Reading a nanobody interface on a RelE/ParE family toxin, one candidate at a time

The target is a type II toxin-antitoxin system toxin of the RelE/ParE family, from Thermoplasmata, and the chain shown may be one domain of it: MSYRVMLSEEAVAYLRKIDKAMAARIYSWIAKNLEGCTNPRRIGKALKGNHSGEWRYRVGDHRLLARIEDEVITIYNFEIGHRSNVYD
The starting binder is a nanobody of 116 residues, numbered straight along the chain: QVQLVESGGGLVRTGGSLRLSCAASGSISDIFSMKWYRQAPGLQREWIATIFFDGSTNYASSVEGRFTGSRENEETVYLYLNNLEPEDTAVYYCEVRLLVGQESYWGQGTQVTVSS

In silico complex, binder last:
Amino acid sequence: MSYRVMLSEEAVAYLRKIDKAMAARIYSWIAKNLEGCTNPRRIGKALKGNHSGEWRYRVGDHRLLARIEDEVITIYNFEIGHRSNVYD
Amino acid sequence: QVQLVESGGGLVRTGGSLRLSCAASGSISDIFSMKWYRQAPGLQREWIATIFFDGSTNYASSVEGRFTGSRENEETVYLYLNNLEPEDTAVYYCEVRLLVGQESYWGQGTQVTVSS
């Protein structure tokens, strides 16, 4: 029993706009860690305020916003995340 | 619509080498992955290599150490077949998956025949 990854049009548009090397890293991370996996919640974290189906992953400074449902991981959007304690 | 063309197959003797190529064309601006498979007569299609968008690779154990995948650009990958043996005889296929829709596209295949 394994999960299939899908990306929304918004997620694809985001990846087309960022640095090509970073986009390639994100694509490869998804393909290596999520596509065909048996437990998509083994990594990443639940999003606050909606725990039943929404999940978050991170690759570098990019946060991948996902919905996990019916053996499909839908990357519906991205955010730039910053975890530096210097300015936050 | 994506179109794939495999090439580089042929007849070689045991111990020989070939380079296969896979070129994608059409609406290909959002390729997710490119993979190599092979199918020997009467057998199921077997995954043998994945070339990730970042240029890294993964191989089936049956070919690791003998086959090397590489990426020329976003639309073209190669598979170098070394130390070929008769059991490597098969039609070799390239598969492309797109980011949107997650559909798989396949080429017509290229025949590799290894004689003893």
């Amino acid at each position: 029993m394994s999960y299939r990854v899908m990306l929304s049009e918004e997620a694809v548009a985001y990846l087309r706009k960022i640095d090509k090397a970073m986009a390639a890293r994100i694509y490869s991370w998804i393909a290596k860690n999520l596509e065909g996996c048996t437990n998509p919640r083994r990594i990443g974290k639940a999003l606050k305020g909606n725990h039943s189906g929404e999940w978050r992953y991170r690759v570098g400074d990019h946060r991948l916003l996902a919905r996990i449902e019916d053996e499909v991981i839908t990357i519906y959007n991205f955010e730039i995340g910053h975890r530096s304690n210097v300015y936050d | 619509q994506v179109q794939l063309v495999e090439s580089g197959g042929g007849l070689v003797r045991t111990g020989g080498s070939l380079r296969l190529s896979c070129a994608a064309s059409g609406s290909i601006s959002d390729i997710f992955s490119m993979k190599w498979y092979r199918q020997a007569p009467g057998l199921q299609r077997e995954w043998i290599a994945t070339i990730f968008f970042d240029g890294s690779t993964n191989y089936a154990s049956s070919v690791e150490g003998r086959f090397t995948g590489s990426r020329e650009n976003e639309e073209t990958v190669y598979l170098y077949l070394n130390n070929l043996e008769p059991e490597d005889t098969a039609v070799y296929y390239c598969e492309v998956r797109l980011l949107v829709g997650q559909e798989s596209y396949w080429g017509q295949g290229t025949q590799v025949t290894v004689s003893s």

No experiment stands behind this text: the structures, like the verdicts on binding, are all computed. Each candidate is built from the parent, meaning the best design so far.

The site on the target combines helix residues (Glu9, Val12, Arg16, Ala24, Tyr27, Ser28, Ile30, Ala31, Lys32), strand residues (Arg4, Val5, Met6, Leu7, Val72) and two loop residues, Ser8 and Glu35. It is a greasy surface dotted with charges. In the starting model, the binder's CDR1 reaches target Arg16 through Ser29 and Asp30, while Phe32 lies on Ile30 and Ala31. In CDR2, Phe52, Phe53, Asp54 and Ser56 cover the helix from Ala24 to Lys32. In CDR3, Arg97 pairs with Glu35, Leu99 and Val100 meet Val12, and Gln102 rests on Met6.

Q: What happens when the first candidate carries Asp30→Gln in CDR1 with Asp54→Ser and Ser56→Thr in CDR2?

A: In the parent, Asp30 forms a salt bridge with target Arg16, Asp54 bonds to Ser28 and pairs with Lys32, and Ser56 hydrogen-bonds to Lys32. The candidate scores below the parent, which stays. The model cannot settle it on the site with confidence. A likely factor is the loss of two negative charges that face basic target residues.

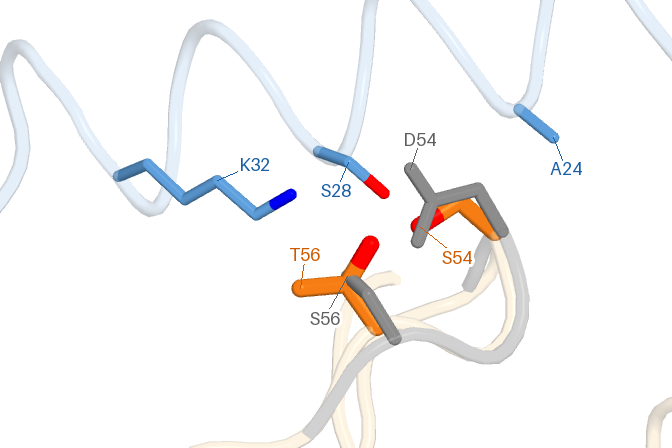
Close-up of Asp54→Ser and Ser56→Thr laid onto the earlier pose, with old side chains gray, new ones orange, and target Ala24, Ser28 and Lys32 blue. In every panel, a dashed line is a polar contact in that particular model; the text goes by what most predictions agree on, which may be fewer bonds.

Q: How does the starting design respond to Asp54→Gly in CDR2 with Val100→Thr and Gln102→Leu in CDR3?

A: Asp54 holds Ser28 and Lys32, Val100 touches Val12, and Gln102 lies on Met6. This candidate is predicted to bind more tightly and becomes the parent. Gly54 keeps only marginal contact with the helix, and Ser29 loses its bond to Arg16. In return, Thr100 meets Glu9 and Val12, and Leu102 covers Arg4, Met6 and Val72. A greasy side chain probably suits that strand patch better than a polar one, though the three mutations are not separated.

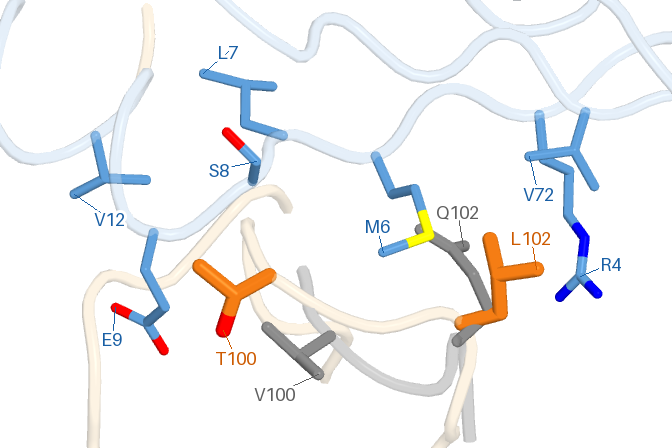
Close-up of Gln102→Leu and Val100→Thr, the old binder laid onto the new pose, with target Arg4, Met6, Leu7, Ser8, Glu9, Val12 and Val72.

Q: What do Ser56→Thr in CDR2 and Leu99→Lys in CDR3 do together?

A: Ser56 only grazes target Ala31, while Leu99 shares a backbone-to-backbone hydrogen bond with Leu7 and nestles against Val12 and Tyr27. Computed binding is essentially unchanged, so the parent stands. Thr56 gains a hydrogen bond to Ser28, and Lys99 keeps all of leucine's contacts while adding one to Tyr27. Lysine's long carbon chain may stand in for leucine here.

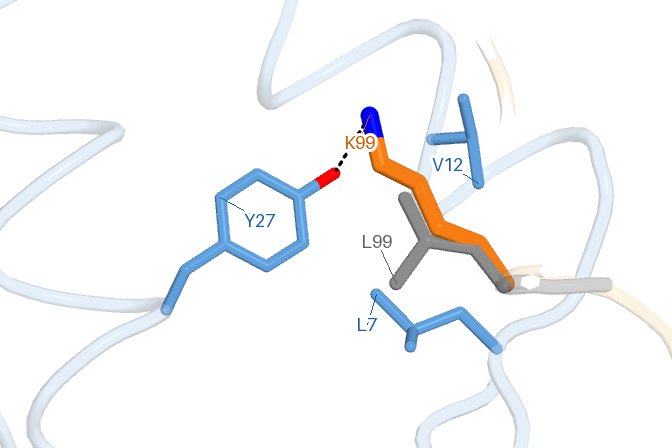
Close-up of Leu99→Lys, with target Leu7, Val12 and Tyr27.

Q: What follows from Phe32→Leu in CDR1 and Gly101→Leu in CDR3?

A: Phe32 now sits against target Glu35, and Gly101 comes only marginally near Met6. The calculation strongly disfavors the pair, and the parent is kept. No reliable placement emerges, so there are no new contacts to read. Losing the aromatic ring at 32 may matter, but the added bulk at 101 could equally be to blame.

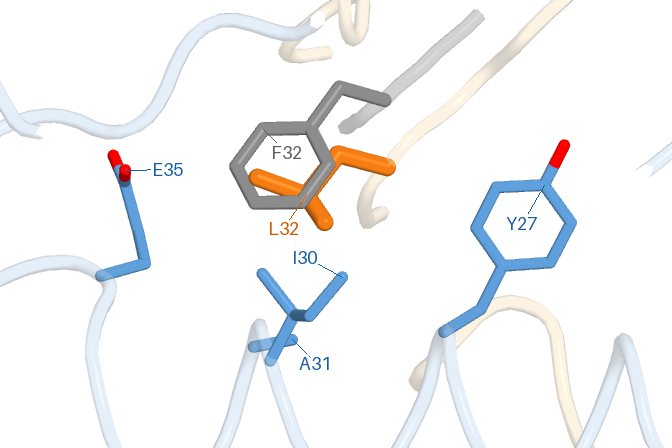
Close-up of Phe32→Leu, with target Tyr27, Ile30, Ala31 and Glu35.

Q: And if Phe32→Leu is combined with Arg97→Leu in CDR3?

A: Phe32 touches Glu35. Arg97 forms a salt bridge with the same glutamate, and its side chain hydrogen-bonds to the backbone of Val5. The candidate is expected to be a much weaker binder, and the parent remains. The model loses its grip on how the two proteins dock. Leucine carries no charge to answer Glu35, which probably contributes.

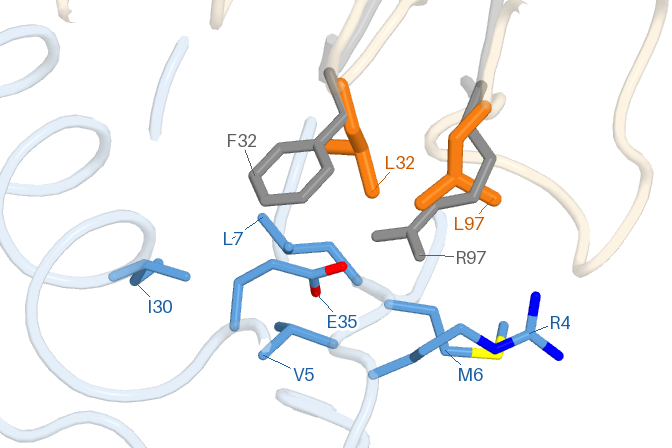
Close-up of Arg97→Leu and Phe32→Leu laid onto the earlier pose, with target Arg4, Val5, Met6, Leu7, Ile30 and Glu35.

Q: What is the effect of Phe32→Arg, Phe52→Lys and Thr100→Tyr, one mutation in each CDR?

A: Phe32 rests on Glu35, Phe52 on Ala31, and Thr100 on Glu9 and Val12. Computed binding goes down sharply, so the parent is unchanged. The candidate has no dependable pose. Two aromatic side chains give way to charged ones, which probably costs nonpolar contact, but the trial cannot say which mutation weighs most.

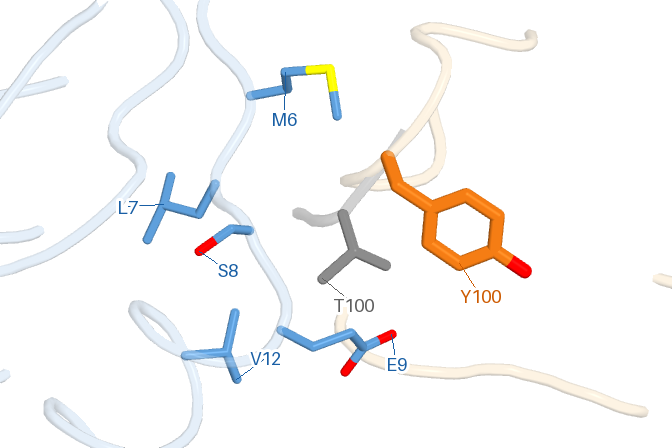
Close-up of Thr100→Tyr laid onto the earlier pose, with target Met6, Leu7, Ser8, Glu9 and Val12.

Q: What about Asp30→Tyr in CDR1 with Arg97→Lys and Leu99→Ile in CDR3?

A: Asp30 pairs with Arg16, Arg97 with Glu35 and the Val5 backbone, and Leu99 with Leu7, Val12 and Tyr27. This one scores far below the parent, which carries on. Again the predicted placement is too uncertain to interpret. Tyrosine removes the negative charge facing Arg16, a plausible cost; the lysine and isoleucine swaps are milder, and their share is unknown.

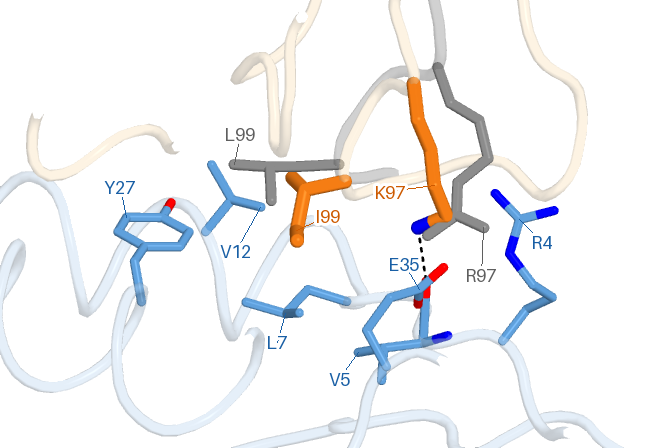
Close-up of Leu99→Ile and Arg97→Lys, with target Arg4, Val5, Leu7, Val12, Tyr27 and Glu35.

Q: How does the parent take Gly54→Thr in CDR2 and Arg97→Tyr in CDR3?

A: Gly54 makes only slight contact with Ala24, Tyr27 and Ser28, whereas Arg97 holds Glu35 and the Val5 backbone. The candidate is predicted to bind much more weakly and is set aside. It yields no trustworthy interface. Tyrosine cannot supply arginine's positive charge to Glu35, a probable part of the loss.

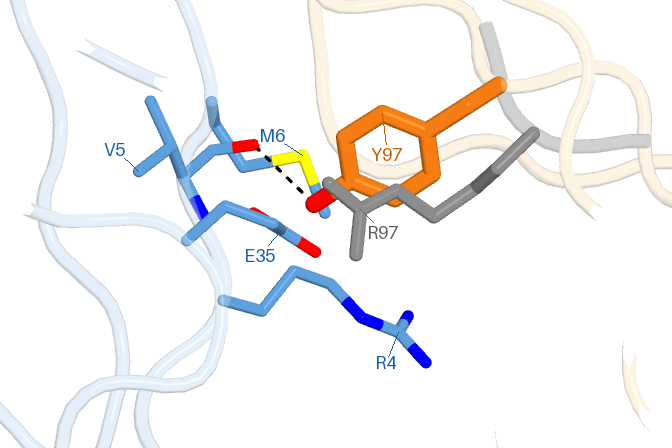
Close-up of Arg97→Tyr, with target Arg4, Val5, Met6 and Glu35.

Q: What do Phe53→Val in CDR2 and Gly101→Ser in CDR3 bring?

A: Phe53 has no steady partner on the target in this parent, and Gly101 is only loosely near Met6. The calculation favors the candidate by a wide margin, and it becomes the parent. Val53 lies against Tyr27, and the backbone of Gly54 gains a hydrogen bond to Ser28. Ser101 is as loosely placed as glycine was. A smaller nonpolar side chain may fit better beside Tyr27, but the two mutations arrive together.

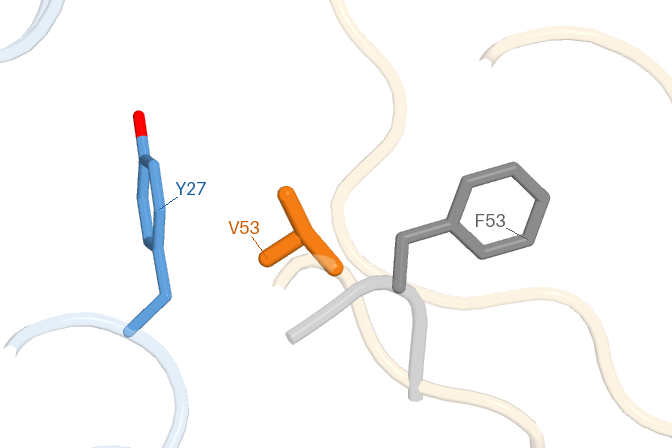
Close-up of Phe53→Val, with target Tyr27.

Q: Can larger rings serve in CDR3, through Leu99→Phe and Leu102→Tyr?

A: Leu99 bonds to Leu7 through the backbone and covers Val12 and Tyr27; Leu102 covers Arg4, Met6 and Val72. With both replaced, the candidate scores far below the parent, which is retained. No confident arrangement is found. Both new side chains are bulkier, so crowding is a reasonable suspicion.

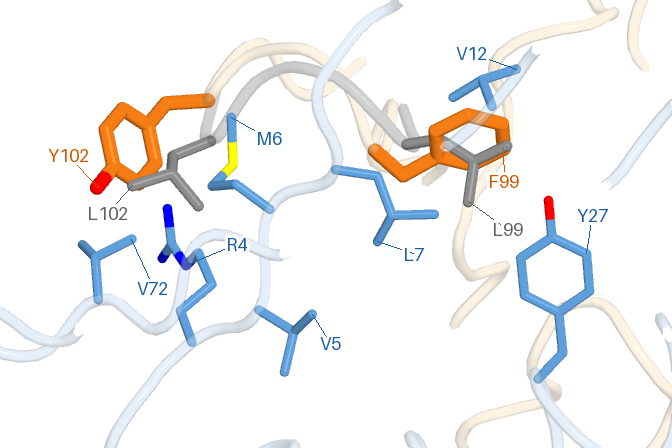
Close-up of Leu99→Phe and Leu102→Tyr, with target Arg4, Val5, Met6, Leu7, Val12, Tyr27 and Val72.

Q: What becomes of CDR2 with Phe52→Ser and Gly54→Arg?

A: Phe52 touches Ala31 and Glu35, and Gly54 bonds to Ser28 through its backbone. The pair is expected to make a much weaker binder, and the parent holds its place. The model offers no firm pose. Serine is too small to replace phenylalanine's nonpolar surface, while arginine puts bulk and charge where there was no side chain; either could hurt.

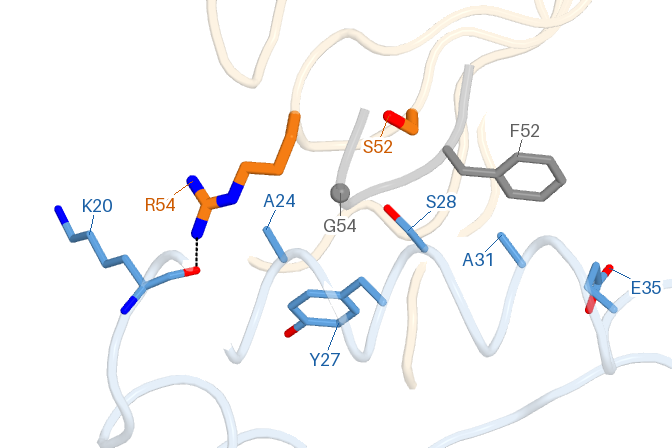
Close-up of Gly54→Arg and Phe52→Ser, with target Lys20, Ala24, Tyr27, Ser28, Ala31 and Glu35.

Q: What do Phe32→Tyr, Val53→Gln and Ser56→Arg do?

A: Phe32 lies on Glu35, Val53 on Tyr27, and Ser56 only skims Ser28 and Ala31. Computed binding goes down, and the parent stays. Yet Tyr32 keeps the Glu35 contact and adds a hydrogen bond, Gln53 still meets Tyr27, and Arg56 gains Ala31 and Lys32. The contacts do not account for the drop, although placing arginine beside Lys32 sets two positive charges close together.

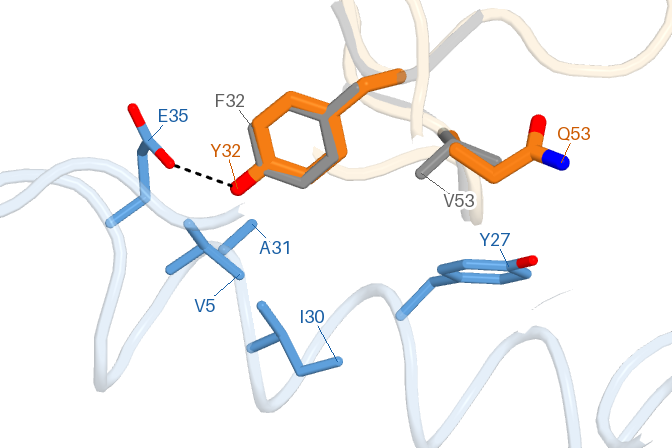
Close-up of Phe32→Tyr and Val53→Gln, with target Val5, Tyr27, Ile30, Ala31 and Glu35.

Q: What of Ser56→Thr and Asn58→Lys, both in CDR2?

A: Ser56 makes only faint contact with Ser28 and Ala31, and Asn58 has no steady contact. The candidate scores above the parent and replaces it. Thr56 hydrogen-bonds to Ser28 and covers Ala31 and Lys32, while the Lys58 side chain bonds to the backbone of Ala31. Lysine's longer reach probably helps, though the gain belongs to the pair.

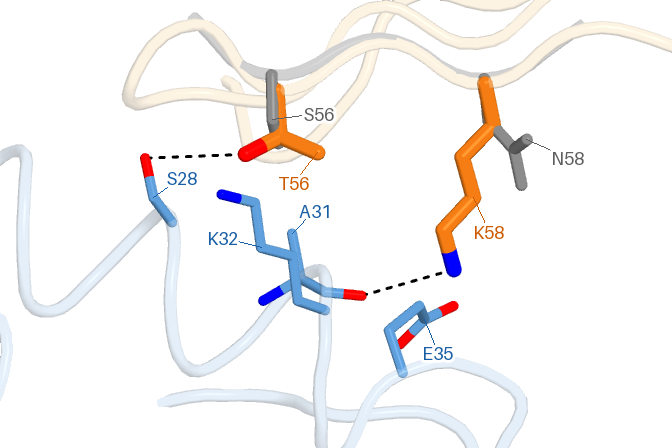
Close-up of Ser56→Thr and Asn58→Lys, with target Ser28, Ala31, Lys32 and Glu35.

Q: How much changes when Phe52→Asn in CDR2 joins Leu99→Ala in CDR3?

A: Phe52 touches Ala31 and Glu35; Leu99 pairs with the Leu7 backbone and covers Val12 and Tyr27. The candidate is predicted to bind far more weakly, leaving the parent in place. Asn52 keeps only Ala31, and Ala99 keeps only the backbone bond. Lys58 also loses its bond to Ala31. Both replacements offer less nonpolar surface, the likeliest cause.

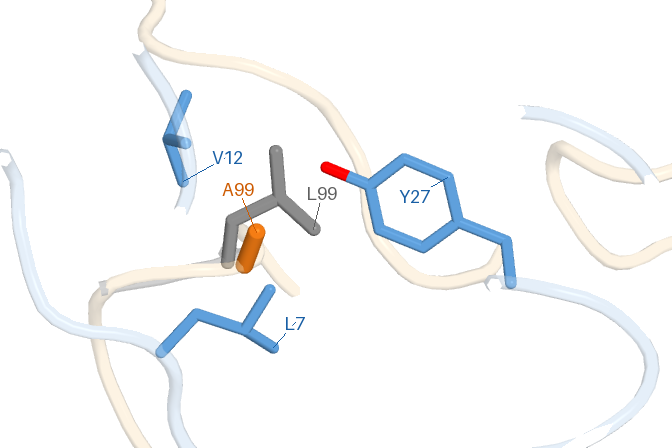
Close-up of Leu99→Ala, with target Leu7, Val12 and Tyr27.

Q: What if CDR2 takes Val53→Phe, Gly54→Asp and Lys58→Asn, all residues of the starting design?

A: Val53 rests on Tyr27, the Gly54 backbone bonds to Ser28, and Lys58 holds the Ala31 backbone. The calculation disfavors the change heavily, and the parent is kept. Phe53 reaches Ala24 and Tyr27, and Asp54 regains its salt bridge with Lys32, but Asn58 touches nothing steadily. Lost contact at 58 may contribute; otherwise the contacts, several of them gains, leave the size of the fall unexplained.

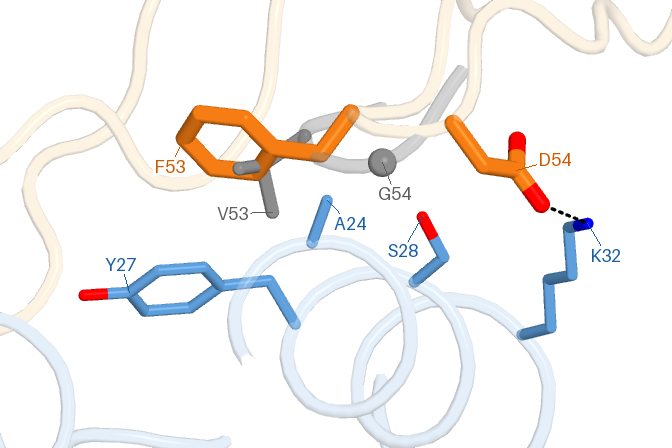
Close-up of Gly54→Asp and Val53→Phe, the old binder laid onto the new pose, with target Ala24, Tyr27, Ser28 and Lys32.

Q: And Val53→Phe with Thr56→Asp in CDR2 and Leu102→Tyr in CDR3?

A: Val53 meets Tyr27, Thr56 holds Ser28 and covers Ala31 and Lys32, and Leu102 covers Arg4, Met6 and Val72. The candidate scores far below the parent. No secure pose is predicted. Tyrosine is bulkier and more polar than leucine, which may suit the strand patch poorly, but the three effects cannot be separated.

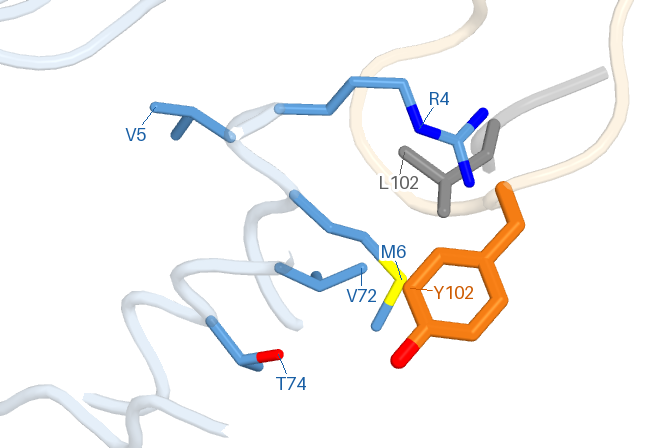
Close-up of Leu102→Tyr, with target Arg4, Val5, Met6, Val72 and Thr74.

The best design overall is therefore the parent formed by Ser56→Thr with Asn58→Lys, which scores far above the starting nanobody: QVQLVESGGGLVRTGGSLRLSCAASGSISDIFSMKWYRQAPGLQREWIATIFVGGTTKYASSVEGRFTGSRENEETVYLYLNNLEPEDTAVYYCEVRLLTSLESYWGQGTQVTVSS

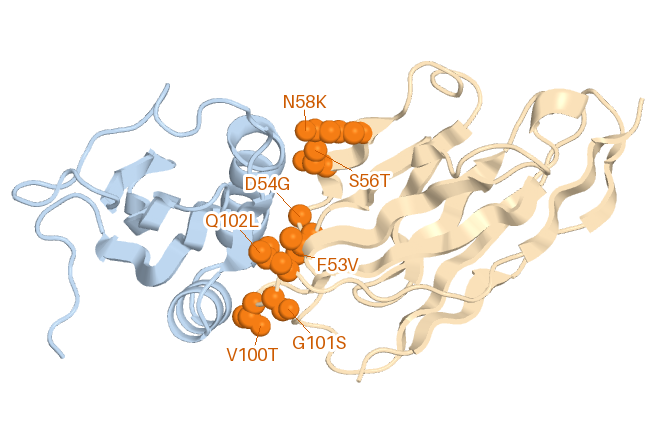
The whole final complex, target pale blue and binder pale orange, with side chains that differ from the start shown as orange spheres.

What does this target want from a binder? The predictions favor charges placed to match its own: Asp30 toward Arg16, and Arg97 toward Glu35 and the Val5 backbone. Every candidate that replaces either residue scores lower, always alongside other mutations. They also favor phenylalanine at 32 and 52, against Ala31, Glu35 and their neighbors; small, polar or charged replacements at 52 all come with large losses, and at 32 even tyrosine belongs to a weaker candidate.

Along the helix, the best model uses a compact nonpolar Val53 beside Tyr27, Gly54 bonding to Ser28 through its backbone, Thr56 over Ser28 to Lys32, and a long Lys58 reaching the Ala31 backbone. Position 54 shows that an extra salt bridge does not guarantee a better score. In CDR3, position 99 needs enough length to cover Val12 and Tyr27: leucine serves, lysine appears tolerable, and alanine loses that cover. Thr100 sits by Glu9, and Leu102 gives the strand patch a greasy partner.

What to avoid, on these predictions, is stripping charge from 30 or 97, trimming 52 or 99, and putting tyrosine at 102. Since no mutation is tested alone, each of these lessons is a lead rather than a proof.